# Substitutions in a minibinder against a bacterial phosphoesterase

The target is a phosphoesterase from a Gammaproteobacteria bacterium.

Target sequence: MRIAIVSDTHSFIDPRILDLVSTCHASIHAGDIGSSDVLESLKLQSNLVFAVAGNNDDEFKWQPSEVEVVNSLSDIQTIVLSGGKISVEHGHTVRDTRRYHEVLRKRYPDSRAVVYGHTHVRVVDQSETPWVLNPGAAGRNRTRGGPSCLILEAERQNWSVTEHCFQTG

Starting binder: SRERPTVTRLGGGEYLLALHLHDPDGQRVTILVPIDRPELIEEYFRIARQSMTDEQLRRIAVLLRRHRDGAADRIAAALERVLA

Predicted complex (target, then binder):
């Protein structure tokens, strides 16, 4: 099973990342989505989207016509695979930014992986269980080193993560 | 309601079934069941029991049986075996 992991699109998702999403069974969006157009683009490419609300995903920041969509977003999602669980949150509620990995691991001790966003910094920390993963920013807003995402491949107990980063422009 | 499970068929309904639930704390839990990999179905539900009550999972089996679909029936049968 292939799962695309994206975050922090802020109303725009890079078309090269959408091309990767089209090769996946599902996609995860770790928040700061920005608009329903991003969710629709992901649904067209992967058929199933697991999205959480970021600190910029609320009815006051999205268009009035999008209120039902944005209010339907949960703050946390859990995805069950044969090899374990993935927990997803945006991560904007972590107070001690020096301890992101420790705090997120304590929040989801039974998960095999925790996915977060918010920082726009790509992270693949597989040093302990749960893994702590951040896909970086997948749009055009503050994409350090270019838009990026992760691909999780999960077959039974075998999980692997690949990083993808594209040139700006 | 958000407490009621729902089922989404993916990939034209032949390859993946998403079971959308909420745990007792109200958090969203989704089980991604590969319909073409019947040997994995019970393992998925054993993992799901870590987050879901057996009563919630029995409600999913009832919902799957209502779909009147051979894949949904196989998944329901596997879930019922795990809960037995």
């Amino acid at each position: 099973m292939r799962i695309a992991i994206v975050s922090d699109t802020h109303s725009f998702i890079d078309p090269r990342i959408l091309d990767l999403v089209s090769t996946c069974h599902a996609s995860i969006h770790a928040g700061d989505i920005g608009s329903s157009d991003v969710l629709e683009s992901l649904k067209l490419q992967s058929n199933l989207v697991f999205a959480v609300a970021g600190n910029n995903d609320d009815e006051f920041k999205w268009q009035p016509s999008e209120v039902e969509v944005v209010n339907s977003l949960s703050d946390i999602q859990t995805i069950v695979l044969s090899g374990g669980k993935i927990s997803v949150e945006h991560g904007h509620t972590v107070r001690d930014t020096r301890r992101y990995h420790e705090v997120l691991r304590k929040r989801y001790p039974d998960s095999r992986a925790v996915v977060y966003g918010h920082t726009h910094v790509r992270v693949v920390d597989q040093s302990e269980t749960p893994w702590v993963l951040n896909p970086g920013a997948a749009g055009r807003n503050r994409t350090r080193g270019g838009p990026s995402c992760l691909i999780l491949e999960a077959e039974r107990q075998n999980w692997s993560v690949t990083e993808h980063c594209f040139q700006t422009g | 309601s958000r407490e009621r499970p729902t089922v989404t068929r993916l990939g034209g309904g032949e390859y993946l079934l998403a079971l959308h639930l909420h745990d007792p704390d109200g958090q969203r839990v989704t089980i991604l069941v590969p319909i073409d990999r019947p040997e994995l179905i019970e393992e998925y539900f054993r993992i799901a029991r870590q987050s879901m009550t057996d009563e919630q999972l029995r409600r999913i089996a009832v919902l799957l049986r209502r779909h009147r679909d051979g894949a949904a029936d196989r998944i329901a049968a596997a879930l019922e075996r795990v809960l037995a």

All structures and effects here come from a structure prediction model rather than from measurement, and real binding may differ.

## Variant 1: I31K

What happens when I31, in the binder's third strand, becomes lysine?

Result: Predicted binding is essentially unchanged. Both residues lie against target V80, so lysine's hydrocarbon stem may stand in for isoleucine. The pose shifts and binder Q27 and R28 lose some contacts. The starting design is kept.

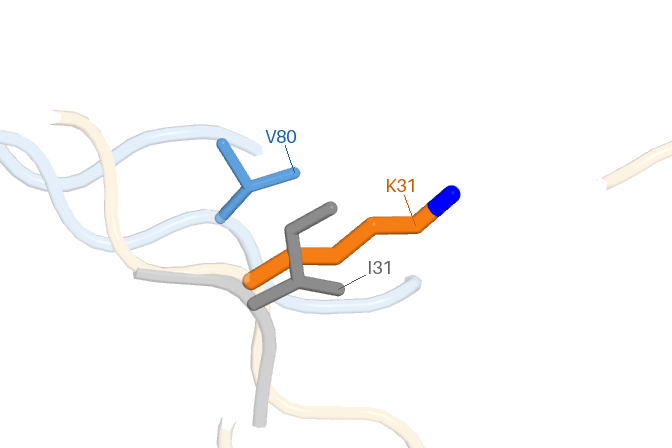
I31K beside target V80, with the old side chain gray, the new one orange and the target blue. Only one of the repeated predictions is pictured each time, with dashes for its possible hydrogen bonds; the text counts only contacts that most of the models share.

## Variant 2: V29M

How does V29M, in the same strand, affect the interface?

Result: The predicted effect is neutral. Methionine keeps valine's contact with target T78 and also reaches V80, while binder R28 loses its contacts with target S72 and S74. The substitution is not retained.

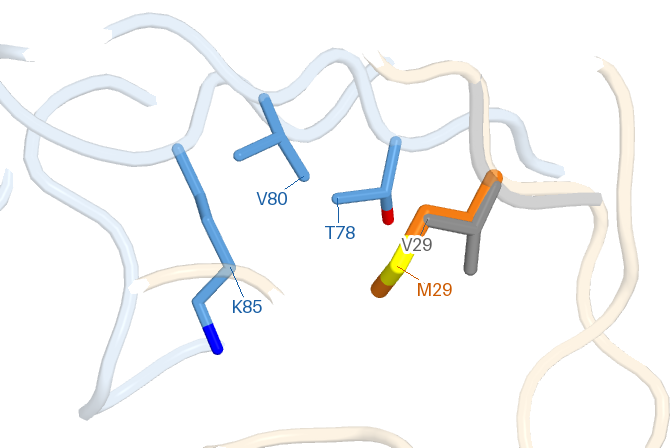
V29M with target T78, V80 and K85.

## Variant 3: R37Y

What follows from R37Y in a binder loop?

Result: Predicted binding is reduced, so arginine stays. R37 forms a salt bridge with target E155, despite the like charge of target R156 nearby. Tyrosine cannot supply that charge pairing, a plausible cause, but the variant's pose is too uncertain to interpret.

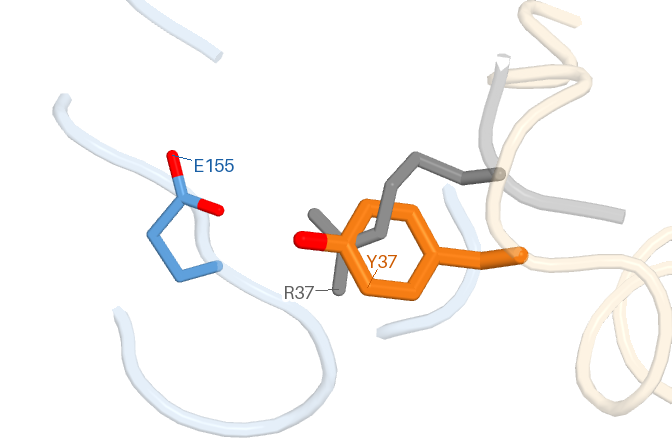
R37Y with target E155.

## Variant 4: G26R

G26 lies at the start of the binder's third strand. What does G26R do?

Result: The modelled interface improves greatly, making this the best design so far. Glycine has no stable contact. R26 forms a salt bridge with target D75, rests against S74 and D75, and hydrogen-bonds to the backbone of target N71 and L73. Its own backbone pairs with target D75 and I76, and binder R28 gains a backbone bond to I76. Arginine appears to anchor itself in this acidic loop and extend the strand pairing.

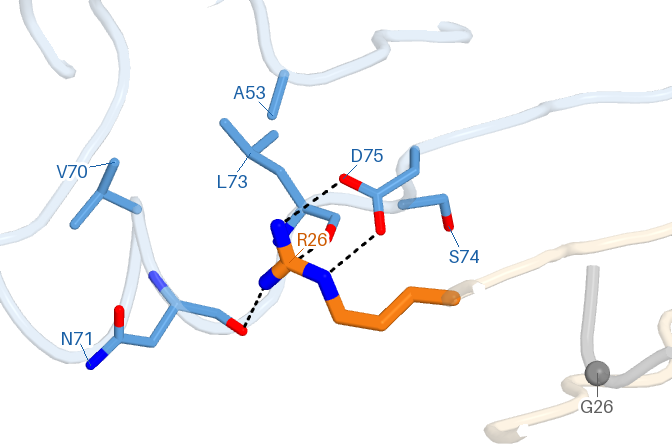
G26R with target N71, L73, S74 and D75, the old binder overlaid on the new pose.

## Variant 5: L10R

With R26 in place, how does L10R in the binder's first strand fare?

Result: Predicted binding stays about the same, and leucine is kept. Arginine preserves the contact with target L48 and adds a hydrogen bond to the backbone of target N47. The binder's first helix gains hydrogen bonds but loses packing around target S82.

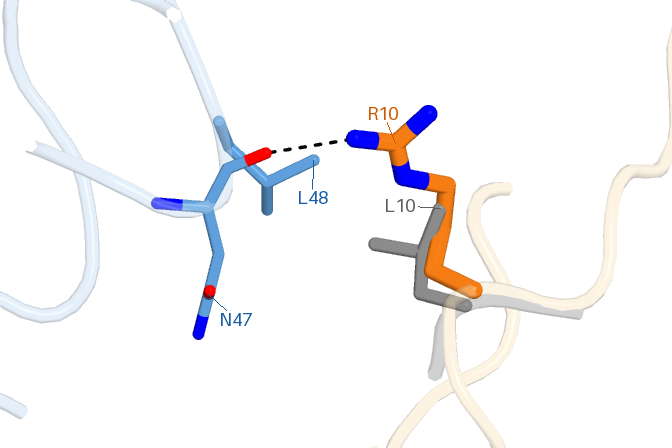
L10R with target N47 and L48.

## Variant 6: E43V and S51P

What comes of combining E43V and S51P in the binder's first helix?

Result: The pair is predicted to impair binding severely and is dropped. E43 touches target S82 and hydrogen-bonds to Q157, while binder S51 hydrogen-bonds to target K85. Neither replacement holds a contact. Proline may also distort the helix, but the two effects cannot be separated.

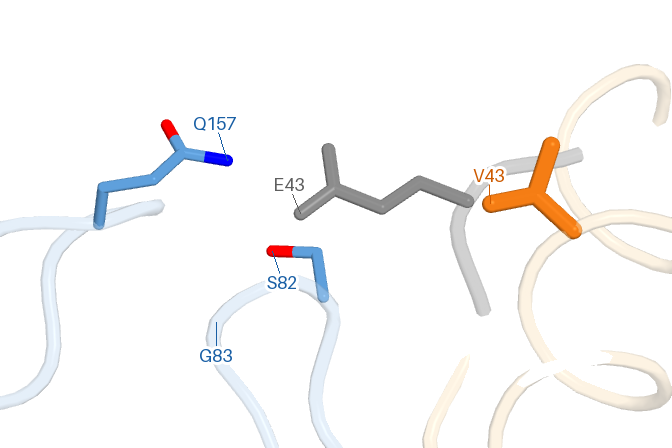
E43V with target S82, G83 and Q157.

## Variant 7: Y44F

Y44F removes a hydroxyl group from the same helix. What is the effect?

Result: The variant is predicted to bind much worse and is set aside. Tyrosine contacts target V80, L81 and S82, whereas phenylalanine no longer reaches V80. The salt bridge from binder R37 to target E155 also disappears. The helix may settle differently, though the contacts do not explain so large an effect.

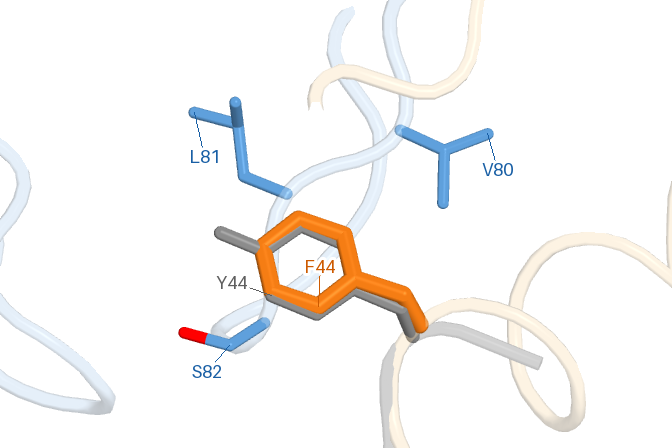
Y44F with target V80, L81 and S82.

## Variant 8: I47R

How does the interface respond to I47R, a turn further along the helix?

Result: The modelled interface deteriorates sharply, so I47 remains. Isoleucine nestles against target V80 and the stretch from S82 to K85. Arginine offers only a hydrogen bond to the S82 backbone, and binder R37 loses its salt bridge. This patch probably suits a compact hydrophobic side chain.

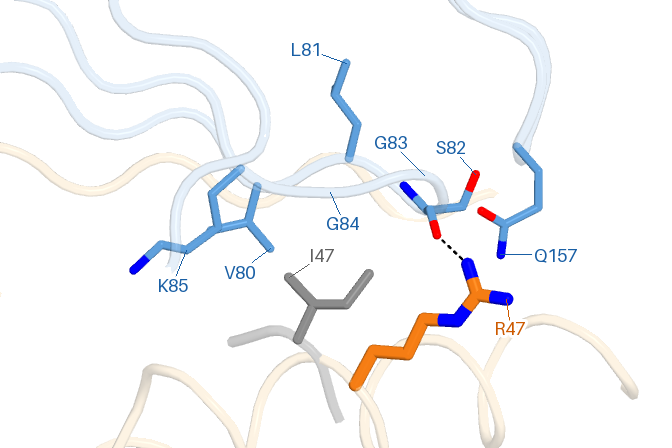
I47R with target V80 through K85 and Q157.

## Variant 9: D25A and I31Y

What happens when D25A in a binder loop accompanies I31Y in the third strand?

Result: The predicted effect is strongly negative, and neither is kept. Alanine removes a like charge near target D75 but makes no lasting contact. Tyrosine, like isoleucine, touches target V80, while binder R37 loses its salt bridge. The bulky ring may disturb the fit, but neither substitution is tested alone.

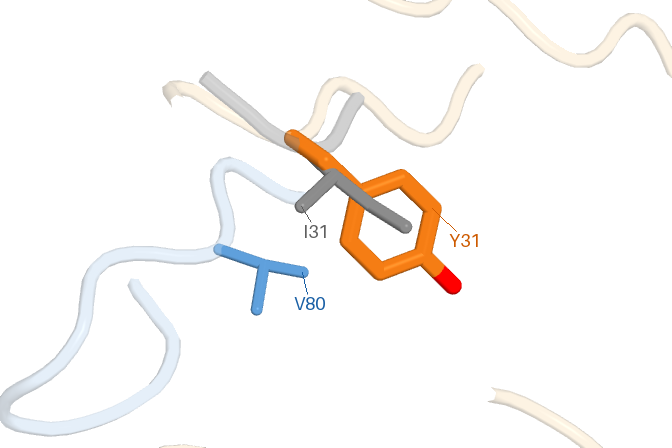
I31Y with target V80.

## Variant 10: A48T

What does A48T do in the binder's first helix?

Result: Predicted binding is greatly reduced, and alanine stays. A48 sits against target V80, which threonine only grazes. The pose shifts, and although binder Y44 gains a hydrogen bond, R37 loses its salt bridge. A branched, polar side chain may fit poorly in this space.

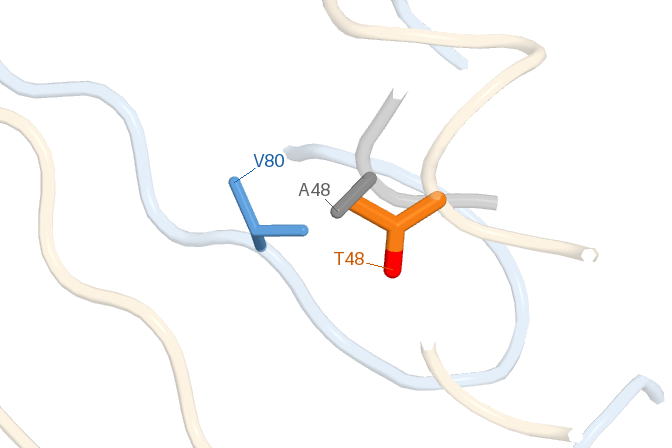
A48T with target V80, the old binder overlaid on the new pose.

## Variant 11: Q50M and S51T

How do Q50M and S51T fare together in that helix?

Result: This variant is predicted to bind worse and is discarded. Binder position 50 exchanges contact with target K85 for contact with D110, while T51 keeps serine's hydrogen bond to target K85. Methionine may suit these charged neighbours less well, though threonine could also contribute.

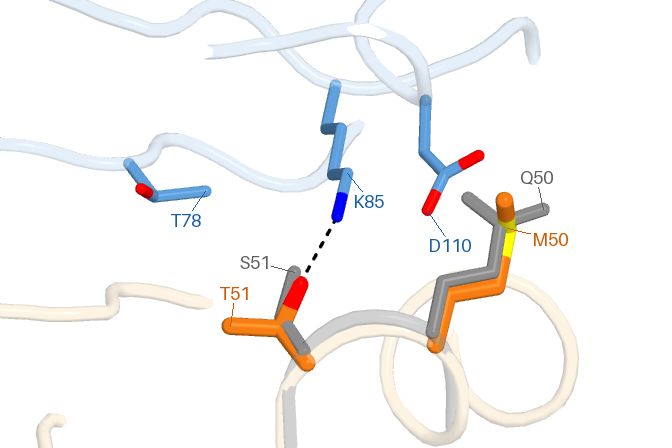
Q50M and S51T with target T78, K85 and D110.

## Variant 12: E14I and Q27R

What is the effect of E14I in the binder's second strand with Q27R in its third?

Result: Predicted binding is about unchanged, so neither is adopted. I14 just brushes target M1, where glutamate has no stable contact. R27 lies against target I76 as glutamine does, and its charge finds no partner.

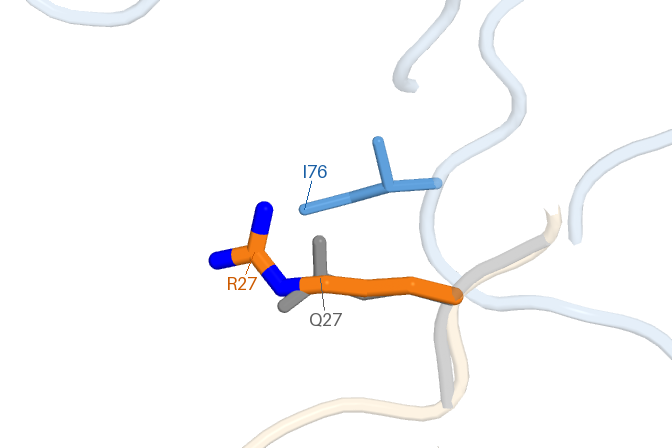
Q27R with target I76.

## Variant 13: D25R and Y44I

What follows from pairing D25R in the binder loop with Y44I in the first helix?

Result: Predicted binding is improved, and both join G26R in the best design so far. D25 places a negative charge near target D75. R25 instead rests against target D75 and I76 and forms a salt bridge with E89, although target R107 is close. I44 keeps only tyrosine's contact with target S82, and binder A48 loses contact with target V80. Charge reversal is a plausible source of the gain, but no variant isolates it.

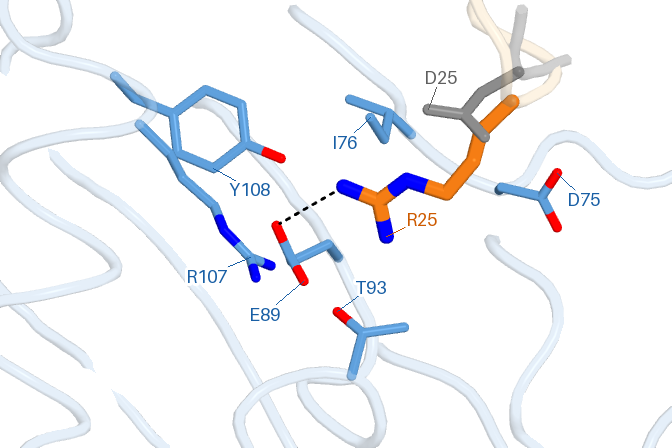
D25R with target D75, I76, E89 and R107.

## Variant 14: L10R and G13F

On this new background, what do L10R and G13F do in the binder's first two strands?

Result: The predicted effect is negative, and the pair is dropped. R10 again keeps the contact with target L48 and bonds to the N47 backbone. Neither glycine nor phenylalanine at binder position 13 engages the target, but binder R25 loses its salt bridge to target E89. L10R alone is neutral on the earlier background, which suggests, without proving, that G13F is responsible.

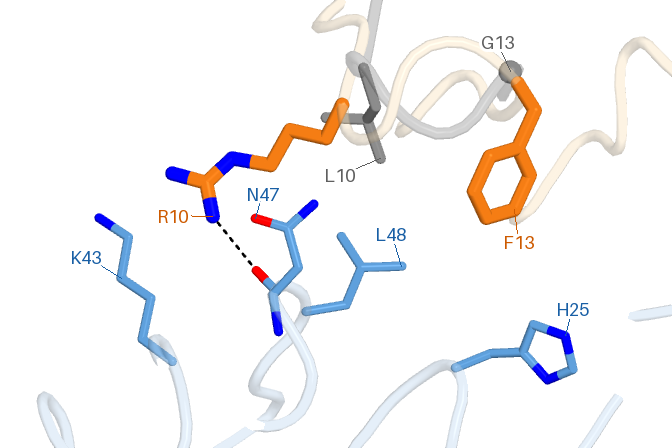
L10R and G13F with target H25, K43, N47 and L48.

## Variant 15: L16W and Q50K

How does the binder fare with L16W in its second strand and Q50K in its first helix?

Result: The modelled interface deteriorates markedly, so neither is retained. Tryptophan loses leucine's faint contact with target L48. Q50 rests against target K85, whereas lysine only skims K85 and D110. Binder R25 also loses its salt bridge, and R26 a backbone hydrogen bond to target D75. Tryptophan's bulk, repulsion between the lysines, or both could be responsible.

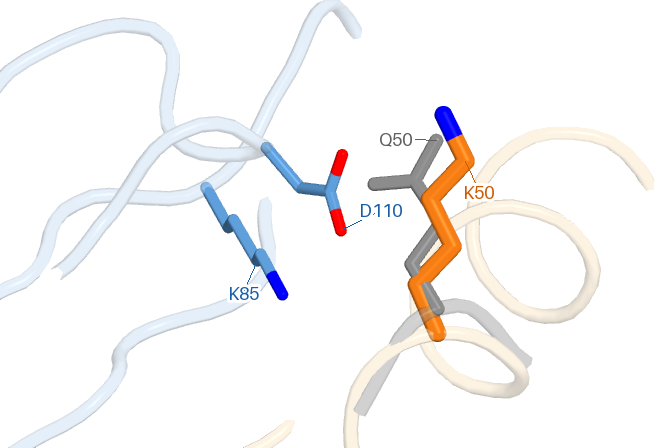
Q50K with target K85 and D110.

## Variant 16: Y15L

What happens with Y15L in the binder's second strand?

Result: It is predicted to impair binding greatly, and tyrosine stays. Neither residue holds a target contact, yet binder R25 and R26 each lose an interaction with target D75. Direct contacts do not explain the outcome; Y15 may support the binder's own fold.

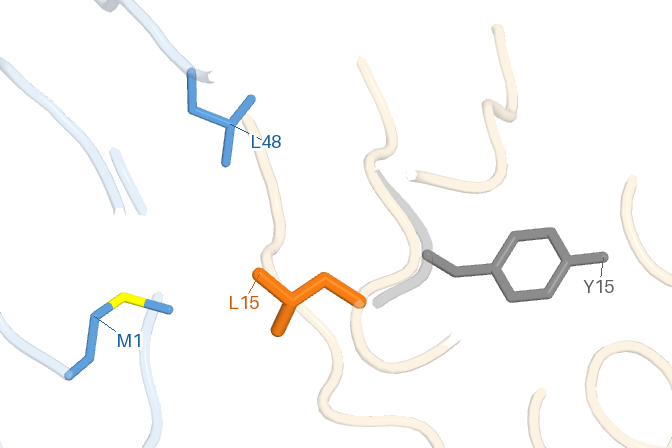
Y15L with target M1 and L48, the old binder overlaid on the new pose.

## The resulting design: D25R, G26R and Y44I

Variant 13 is the best overall and is predicted to bind far better than the starting design, with a confidently modelled interface.

Final binder: SRERPTVTRLGGGEYLLALHLHDPRRQRVTILVPIDRPELIEEIFRIARQSMTDEQLRRIAVLLRRHRDGAADRIAAALERVLA

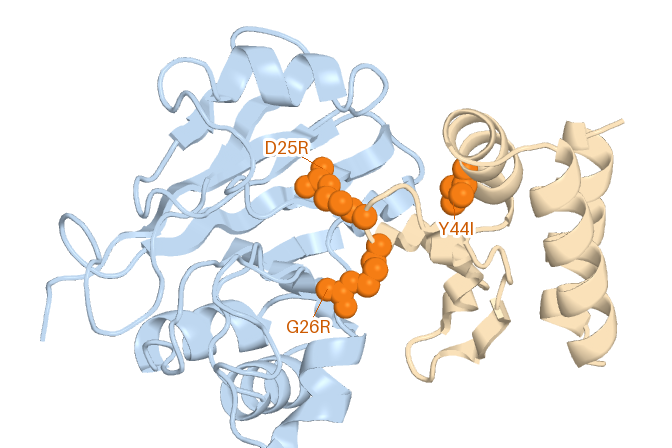
The final complex, with the target pale blue, the binder pale orange and the side chains that differ from the start as orange spheres.

## What this target wants from a binder

The predictions favor a binder strand, residues 26 to 32, whose backbone pairs with target D75 through V80. At one end, binder L32 supplies hydrophobic contact with target M1, L48, F50 and L81. At the other, arginine at binder position 26 engages target D75 and the nearby backbone, giving the clearest predicted gain. A second arginine at position 25 reaches target E89, though its apparent benefit is seen only alongside Y44I.

Along the binder's first helix, the predictions favor hydrophobic I47 against target V80 and G83 to K85, a small residue at 48, and probably polar Q50 and S51 beside target K85. Binder position 44 follows no simple rule: phenylalanine fares badly, yet isoleucine is accommodated together with D25R. Binder R37 supplies a positive charge for target E155, a pairing lost in several of the poorest variants.

The predictions argue against arginine at binder position 47, threonine at 48, and removing the charge at 37 or the tyrosine at 15. Proline at 51 and bulky aromatics at 13, 16 and 31 are suspect, though each appears only in a pair. Extra contacts from positions 10 and 29 bring no predicted gain.